# Tyrosine, strands and charges: a minibinder for methylmalonyl-CoA epimerase

A tyrosine sits on a small helix of methylmalonyl-CoA epimerase, offering an aromatic ring and a hydroxyl to any protein that comes near. Beside it run strands bearing both hydrophobic and charged side chains. We follow a 94-residue minibinder at this site, one variant at a time. All structures and binding effects described here come from computation, and none has been measured.

Target sequence: MTIDHVAIVVKDLDATLRFYTETLGFTELYREVIYDQGVEAVGLKAGDSSVELLLPLNETSPVARYRGDAATKLHHTAYRVADIEAALRALKEKGVALIDERPRRGAHGNLIAFLHPKSTGGVLIELCQPSRTRSPE

Starting binder: GGPSEAEILGMNPEEAREAMYEARRRMYALLGEMVKQGPDPEARELFEMAAARLLEMSRPPASDADFRRLIFEGFQAIEALLAKFLRFLKRKAQ

Folding the sequences together gives this model.
Amino acid sequence: MTIDHVAIVVKDLDATLRFYTETLGFTELYREVIYDQGVEAVGLKAGDSSVELLLPLNETSPVARYRGDAATKLHHTAYRVADIEAALRALKEKGVALIDERPRRGAHGNLIAFLHPKSTGGVLIELCQPSRTRSPE
Amino acid sequence: GGPSEAEILGMNPEEAREAMYEARRRMYALLGEMVKQGPDPEARELFEMAAARLLEMSRPPASDADFRRLIFEGFQAIEALLAKFLRFLKRKAQ
Repeated sequence: MTIDHVAIVVKDLDATLRFYTETLGFTELYREVIYDQGVEAVGLKAGDSSVELLLPLNETSPVARYRGDAATKLHHTAYRVADIEAALRALKEKGVALIDERPRRGAHGNLIAFLHPKSTGGVLIELCQPSRTRSPE
Repeated sequence: GGPSEAEILGMNPEEAREAMYEARRRMYALLGEMVKQGPDPEARELFEMAAARLLEMSRPPASDADFRRLIFEGFQAIEALLAKFLRFLKRKAQ
């Protein structure tokens, strides 16, 4: 299991993106506007992982309320799994509370699921199954 | 209401950058209002249209002329999407 990304919720995407790209030297990997999460997500390359900036599109959403008045706030960590269905079954058998009982679509067609903070000590943890590259034909 | 194509062509670089920021700000506001409609399929469709336009207008421009075209097209798209969204809201309210 490896870290896939660290997600940071932001208030001003342009200013934060400039800091990460121009000052810290990160490169942008992807950008996606996601209806079901109500966010714009920008992924920045960090080796084989990414830093993911999240801009809430609706200030009343749970993501926006979590950030509050802060300029940025760490939101969640995400860990890669080979088989998210199997991982969720195993965690549920161990009594781990799940926000997502079943995987759902995340950025780039990845399958994702969040663990409930009551089982993790208050930290949002995401399991992420990367989308497979289509076999060349 | 956004600036005309002639007004955009006449902007200095700082004014053009500020116009792009304003266009993007308006698009973000529109997307936020669309998300507030919840699981309505028509609202989702309008959102997907607006999201695609936001991403297109935010791409790295190939030239100064391309940048100004993105600004103009961005404001045109905002006007069209706002009109569609307002008609959607009127239908939803009866």

The binder approaches with its second and third helices. Its Phe47 lies against the target's Val33, Ile34, Tyr35 and Leu57, while its Arg24 and Arg44 form salt bridges with the target's Asp14 and Asp36, respectively. Mutations always refer to the binder, and each variant is built from, and compared with, the best design so far.

## The strands and the neighboring helix

The first variant is Y28I/L55Q. On helix 2, Tyr28 hydrogen-bonds to the target's Glu40 and rests against its Leu55 and Leu57. On helix 3, the binder's own Leu55 touches target Arg31 and Val33. Predicted binding is stronger, and both mutations are carried forward. Ile28 keeps the tyrosine's neighbors without the hydrogen bond, Gln55 bonds to the backbone of target Arg31, and binder Arg24 gains a salt bridge to Glu40. The binder's Gly32 and Met34 also make new backbone hydrogen bonds, to target Asn58 and Tyr35. The smaller side chain at 28 may let the helix settle closer, though either mutation could be responsible.

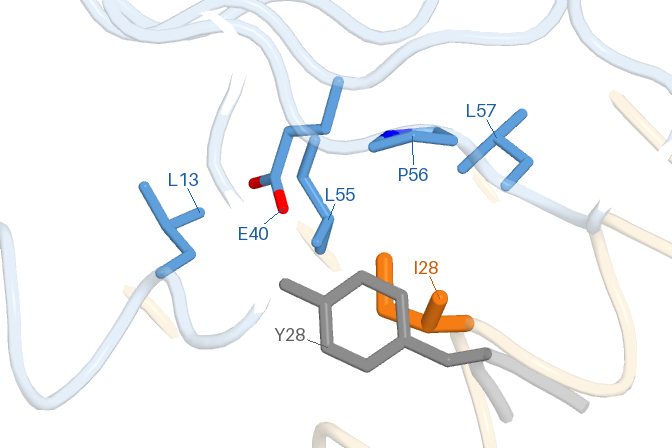
Y28I near target Glu40, Leu55 and Leu57, with the old side chain in gray, the new one in orange and target residues in blue. Dashes in these pictures mark polar contacts in a single prediction; some don't hold up in repeat predictions, and the text doesn't count them.

N12S/Y21D changes a loop asparagine with no lasting contact and a helix 2 tyrosine that leans on target Asp14 and Arg18, hydrogen-bonding to the latter. This variant ranks lower. Neither new residue holds on to the target, and binder Ala51 slips off target Val33. In this setting, the short aspartate apparently fails to replace the ring's contacts.

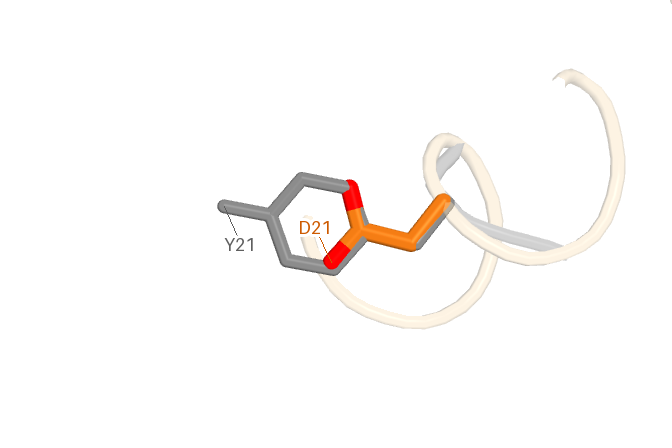
Y21D, with the old binder laid onto the new pose and no target residue close enough to draw.

Y21H/M34Q/A51E alters the same tyrosine, along with Met34, whose backbone bonds to target Tyr35, and Ala51, which touches target Val33. Predicted affinity is far lower, and the binder has no reliable placement. Pressing a charged glutamate against valine is one plausible cause.

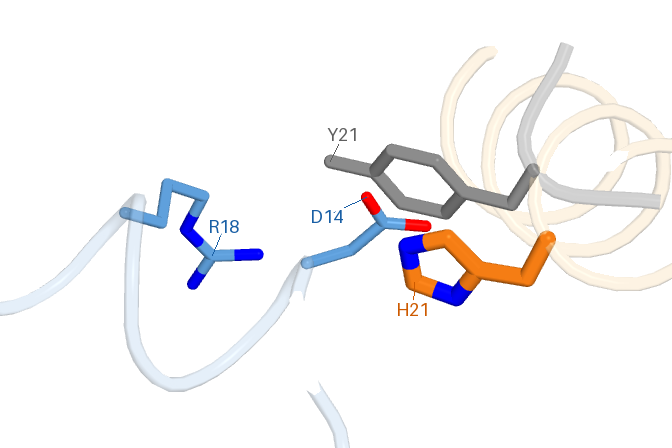
Y21H beside target Asp14 and Arg18.

## Around the target's Val33 and Leu57

F47M/L54H replaces two helix 3 residues: the phenylalanine spanning the hydrophobic patch and a leucine that only grazes target Val33 and Glu40. Predicted binding is much weaker. Met47 retains only Tyr35. His54 hydrogen-bonds to Glu40 and binder Arg25 picks up Asp14, but Arg24 loses its salt bridges and Met34 its backbone bond. A flexible methionine probably cannot cover the patch as a broad ring does.

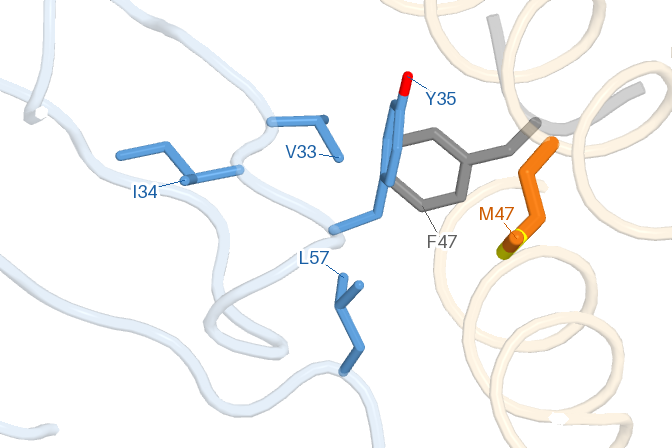
F47M among target Val33, Ile34, Tyr35 and Leu57.

In N12S/L31M/R53Q, only helix 2's Leu31 starts with a steady partner, target Leu57. The variant ranks far lower. Met31 moves over to target Val33, while Ser12 and Gln53 stay unengaged. Binder Ala51 loses Val33, Ile28 loses target Leu55, and Arg24 loses Asp14, suggesting that the longer methionine disturbs the fit of both helices.

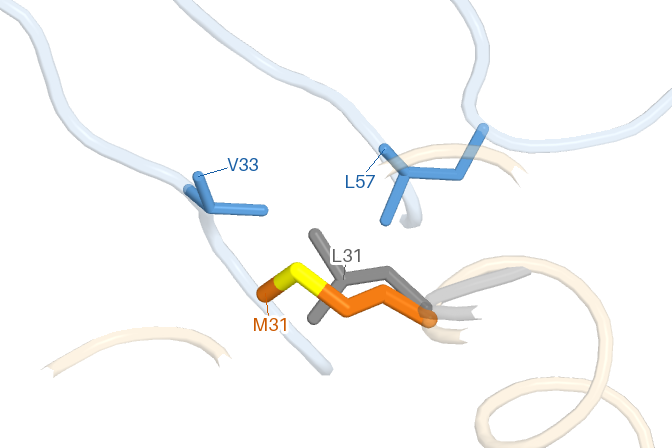
L31M with target Val33 and Leu57.

I28L/F47Q/Q55E changes the isoleucine over target Glu40, Leu55 and Leu57, the phenylalanine on the patch, and the glutamine bonded to target Arg31's backbone. The combination is predicted to destabilize the complex severely, and no dependable arrangement emerges. Polar glutamine seems a poor substitute for Phe47, though its effect is not isolated.

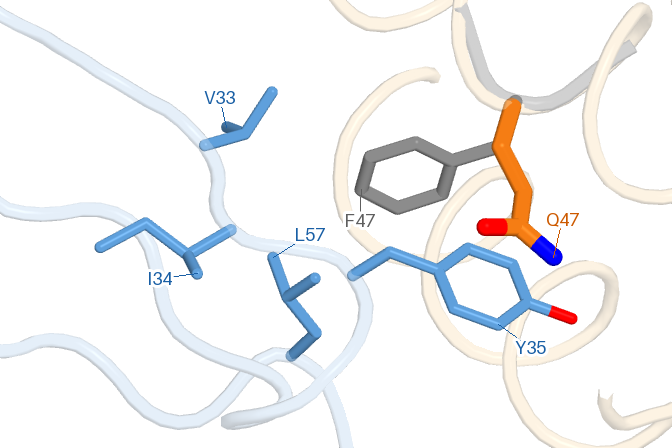
F47Q near target Val33, Ile34, Tyr35 and Leu57, with the variant laid onto the earlier design's pose.

Next is R24Y/A51E. Binder Arg24 bridges to target Asp14 and Glu40, and Ala51 sits against target Val33. Predicted binding is greatly reduced, with the binder's position left uncertain. Tyrosine cannot supply the positive charge, and glutamate again brings an acid to a nonpolar contact; either could be costly.

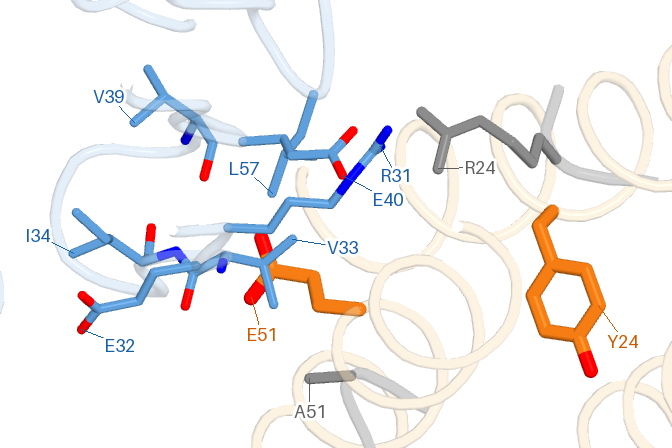
R24Y and A51E near target Arg31, Val33 and Glu40, with the variant laid onto the earlier design's pose.

G38V/F47I/L54V puts branched side chains in place of the loop glycine whose backbone bonds to target Tyr35, the ring on the patch, and the leucine skimming target Val33 and Glu40. It ranks much lower and yields no trustworthy model of the complex. Valine may strain a turn suited to glycine, and isoleucine offers less surface than phenylalanine.

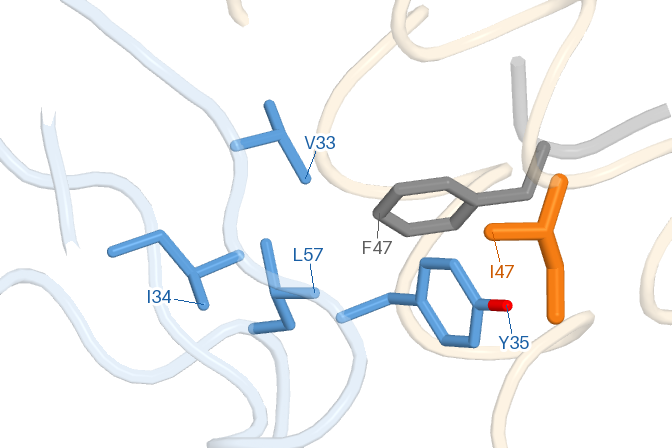
F47I with target Val33, Ile34, Tyr35 and Leu57.

I28Y/V35I/L54I restores tyrosine over target Glu40, Leu55 and Leu57, enlarges the binder's Val35, which touches target Tyr35, and reshapes the lightly engaged Leu54. Predicted affinity drops sharply, and the docking becomes uncertain. The starting design accommodated Tyr28, so its return alone is an unconvincing explanation, and the contacts do not settle the cause.

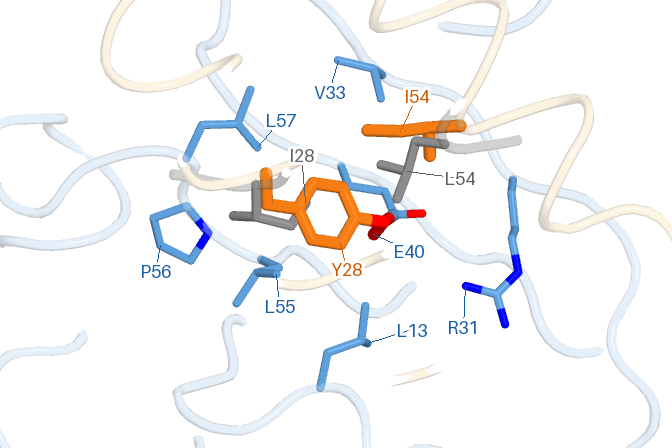
I28Y and L54I near target Val33, Glu40, Leu55 and Leu57.

R17H/R24E/A51D changes Arg17, which has no regular partner, Arg24, paired with target Asp14 and Glu40, and Ala51, next to target Val33. Predicted binding is far weaker, with no credible placement. Glu24 would face acids that probably repel it, while Asp51 would press a charge against valine.

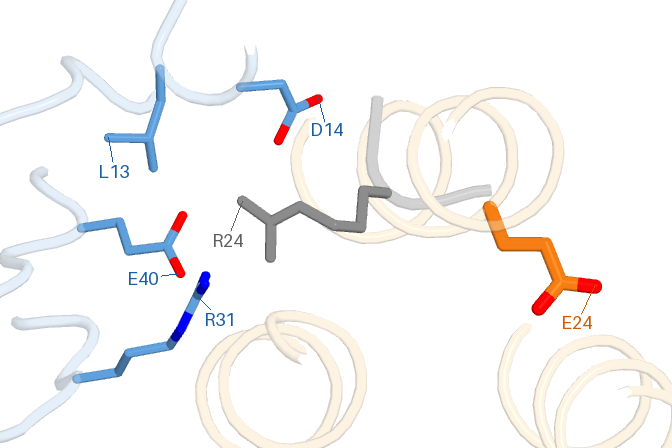
R24E near target Asp14, Arg31 and Glu40, with the variant laid onto the earlier design's pose.

## The helix bearing the target's Tyr35

M34S/V35D alters adjacent residues late in helix 2. Both meet target Tyr35, Met34 through its backbone and Val35 through nonpolar contact. The variant ranks far lower, and its binding geometry is unresolved. Serine and aspartate both favor helices less than methionine does, and Asp35 would also bring negative charge near target Asp36.

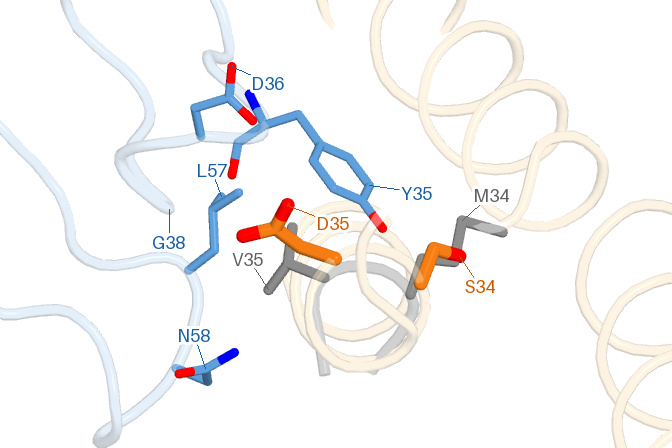
V35D and M34S near target Tyr35, Asp36 and Asn58, with the variant laid onto the earlier design's pose.

R44L/F47M approaches the tyrosine from helix 3. Binder Arg44 lies along target Tyr35 and pairs with Asp36, while Phe47 covers the adjoining patch. Predicted binding is heavily reduced, and the binder cannot be placed with confidence. Leucine cannot form that salt bridge, which may compound the loss of the ring.

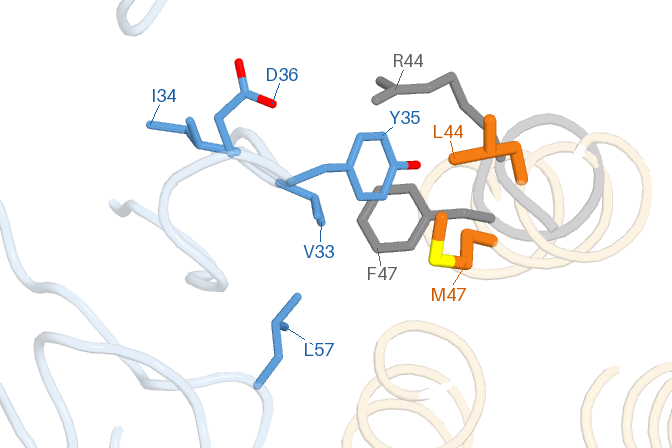
F47M and R44L beside target Val33, Tyr35, Asp36 and Leu57.

## Around the target's Asp14, Arg31 and Glu40

Y21D/I28R/R53Q changes the tyrosine against target Asp14 and Arg18, the isoleucine over target Glu40, Leu55 and Leu57, and an arginine without a steady contact. Predicted binding is much stronger, making this the best design so far, and all three mutations are carried forward.

Arg28 forms salt bridges with Asp14 and Glu40 while lying against target Leu13 and Leu55. Arginine suits such mixed surroundings, with a nonpolar stem and a charged tip. Asp21 now pairs with target Arg18, and Gln53 stays clear of the target. There are compromises: Arg28 is near the like-charged target Arg31, Asp21 is near Asp14, Arg24 gives up Glu40, and Gln55 loses its backbone bond. Y21D and R53Q each appeared in lower-ranked variants, so Arg28 is the likeliest driver, perhaps holding the helix where Asp21 can reach Arg18.

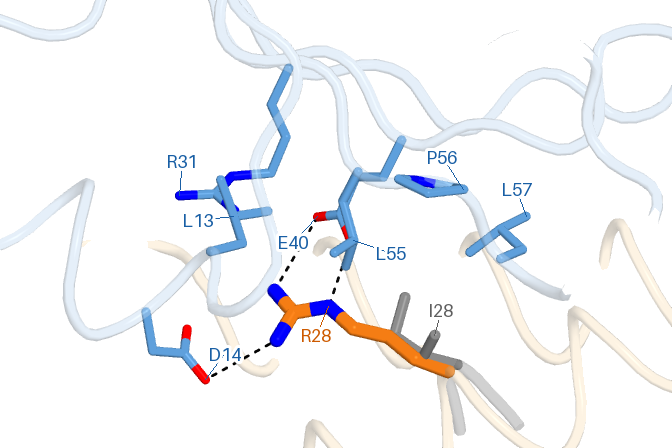
I28R among target Leu13, Asp14, Arg31, Glu40 and Leu55.

R28K/L54F swaps that arginine, with its salt bridges and leucine contacts, for lysine, and enlarges the leucine that brushes target Val33 and Glu40. Predicted affinity is much lower. Phe54 fits against both of those residues, but Lys28 keeps only the bridge to Glu40. Positive charge alone seems insufficient: lysine lacks arginine's broad tip for spanning separate acids, although Phe54 may also shift the fit.

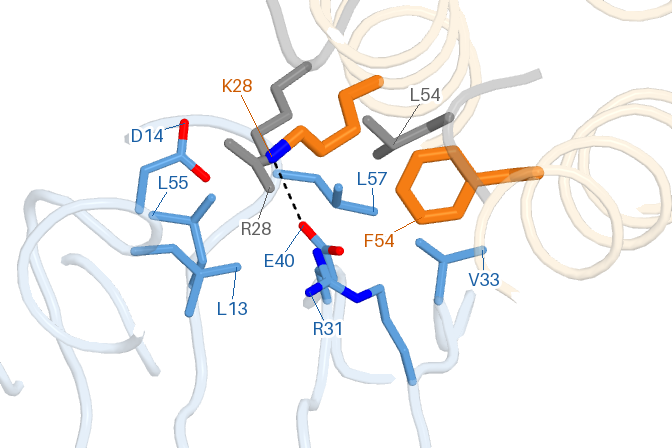
R28K and L54F near target Leu13, Asp14, Val33, Glu40 and Leu55.

D21Y/R24K/Q55R replaces the binder's salt-bridge partners for target Arg18 and Asp14, plus a glutamine now only glancing off target Arg31. It ranks lower. Lys24 preserves the Asp14 bridge, but Tyr21 merely skims target Asp12 and Asp14, and Arg55 hardly engages Arg31. Binder Arg17 also leaves Arg18. Losing the pairing with Arg18 is a reasonable explanation, and the tyrosine does not recover its earlier contacts.

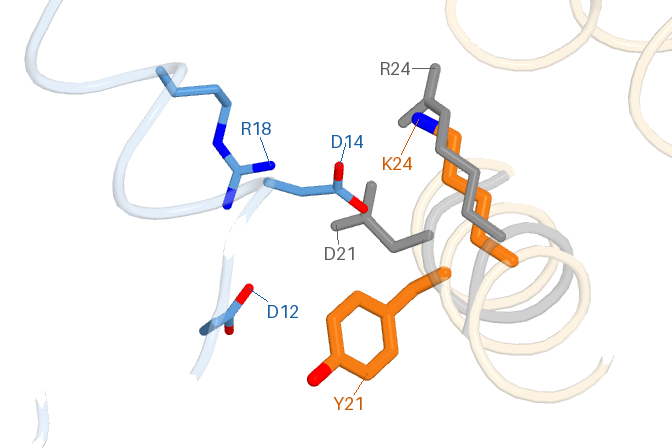
D21Y and R24K beside target Asp12, Asp14 and Arg18.

R28F/L31I/A43T changes the arginine linking target Asp14 and Glu40, the leucine on target Leu57, and a helix 3 alanine at the fringe of target Tyr35. It is predicted to destabilize the complex greatly, leaving no convincing placement. Phenylalanine could meet the target's leucines but cannot balance its acids, which probably contributes.

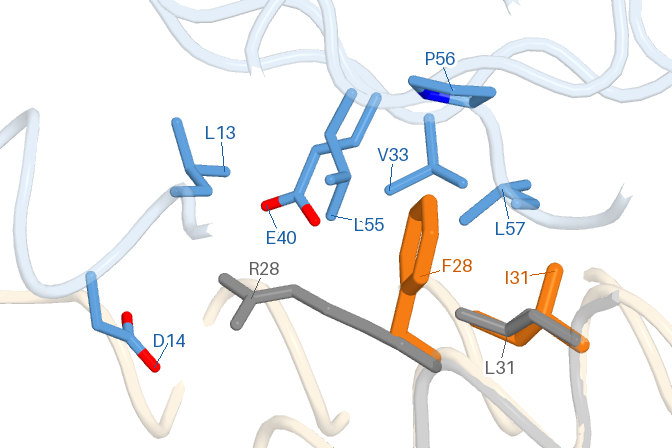
R28F and L31I near target Asp14, Glu40, Leu55 and Leu57, with the variant laid onto the earlier design's pose.

G2A/M49Q/Q55N alters Gly2 and Met49, neither in sustained contact with the target, and shortens the glutamine that grazes target Arg31. Predicted binding is essentially unchanged, so the mutations are not kept. Ala2 and Gln49 remain unengaged, and Asn55 only brushes target Arg31 and Val33, consistent with these positions contributing little here.

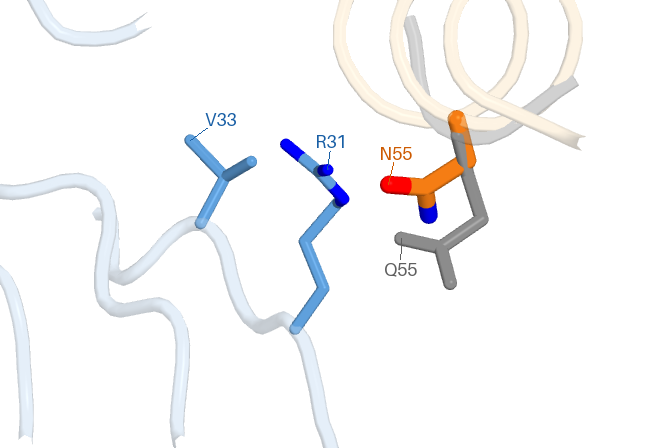
Q55N beside target Arg31 and Val33.

## What this target wants from a binder

The best design overall carries Y21D/Y28R/R53Q/L55Q relative to the start. It ranks far higher than the starting binder, and its interface is predicted with confidence.

Final binder: GGPSEAEILGMNPEEAREAMDEARRRMRALLGEMVKQGPDPEARELFEMAAAQLQEMSRPPASDADFRRLIFEGFQAIEALLAKFLRFLKRKAQ

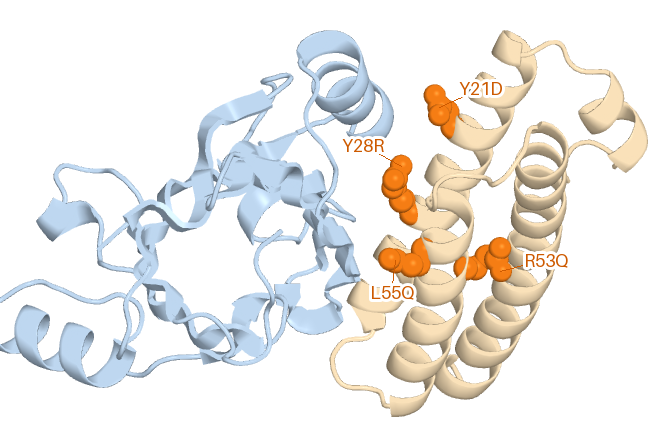
The whole final complex, with the target in pale blue, the binder in pale orange and side chains that differ from the start as orange spheres.

The predictions favor a hydrophobic center with matched charges on either side. At the center, binder Phe47 covers target Val33, Ile34, Tyr35 and Leu57, supported by Leu31 on Leu57 and a small Ala51 on Val33. On one side, binder Arg28 spans target Asp14 and Glu40, with Arg24 also engaging Asp14. Binder Asp21 pairs with target Arg18, though only in designs that have arginine or lysine at 28.

On the other side, binder Val35, Arg44 and the backbones of Met34 and Gly38 surround target Tyr35. Salt bridges from binder Arg44 to target Asp36, and from Lys36 to target Glu59, complete that edge.

Because mutations came in groups, the warnings describe patterns more than proven causes. The predictions argue against replacing the Phe47 ring, putting an acid at binder positions 24, 35 or 51, and trading Arg28 for lysine or phenylalanine. Every variant that changed Leu31 or Leu54 also ranked far lower, even when it gained new contacts. Binder positions 2, 49 and 55 appear more forgiving, so the priority is to keep the hydrophobic patch covered and give the target's acids arginines that can reach them.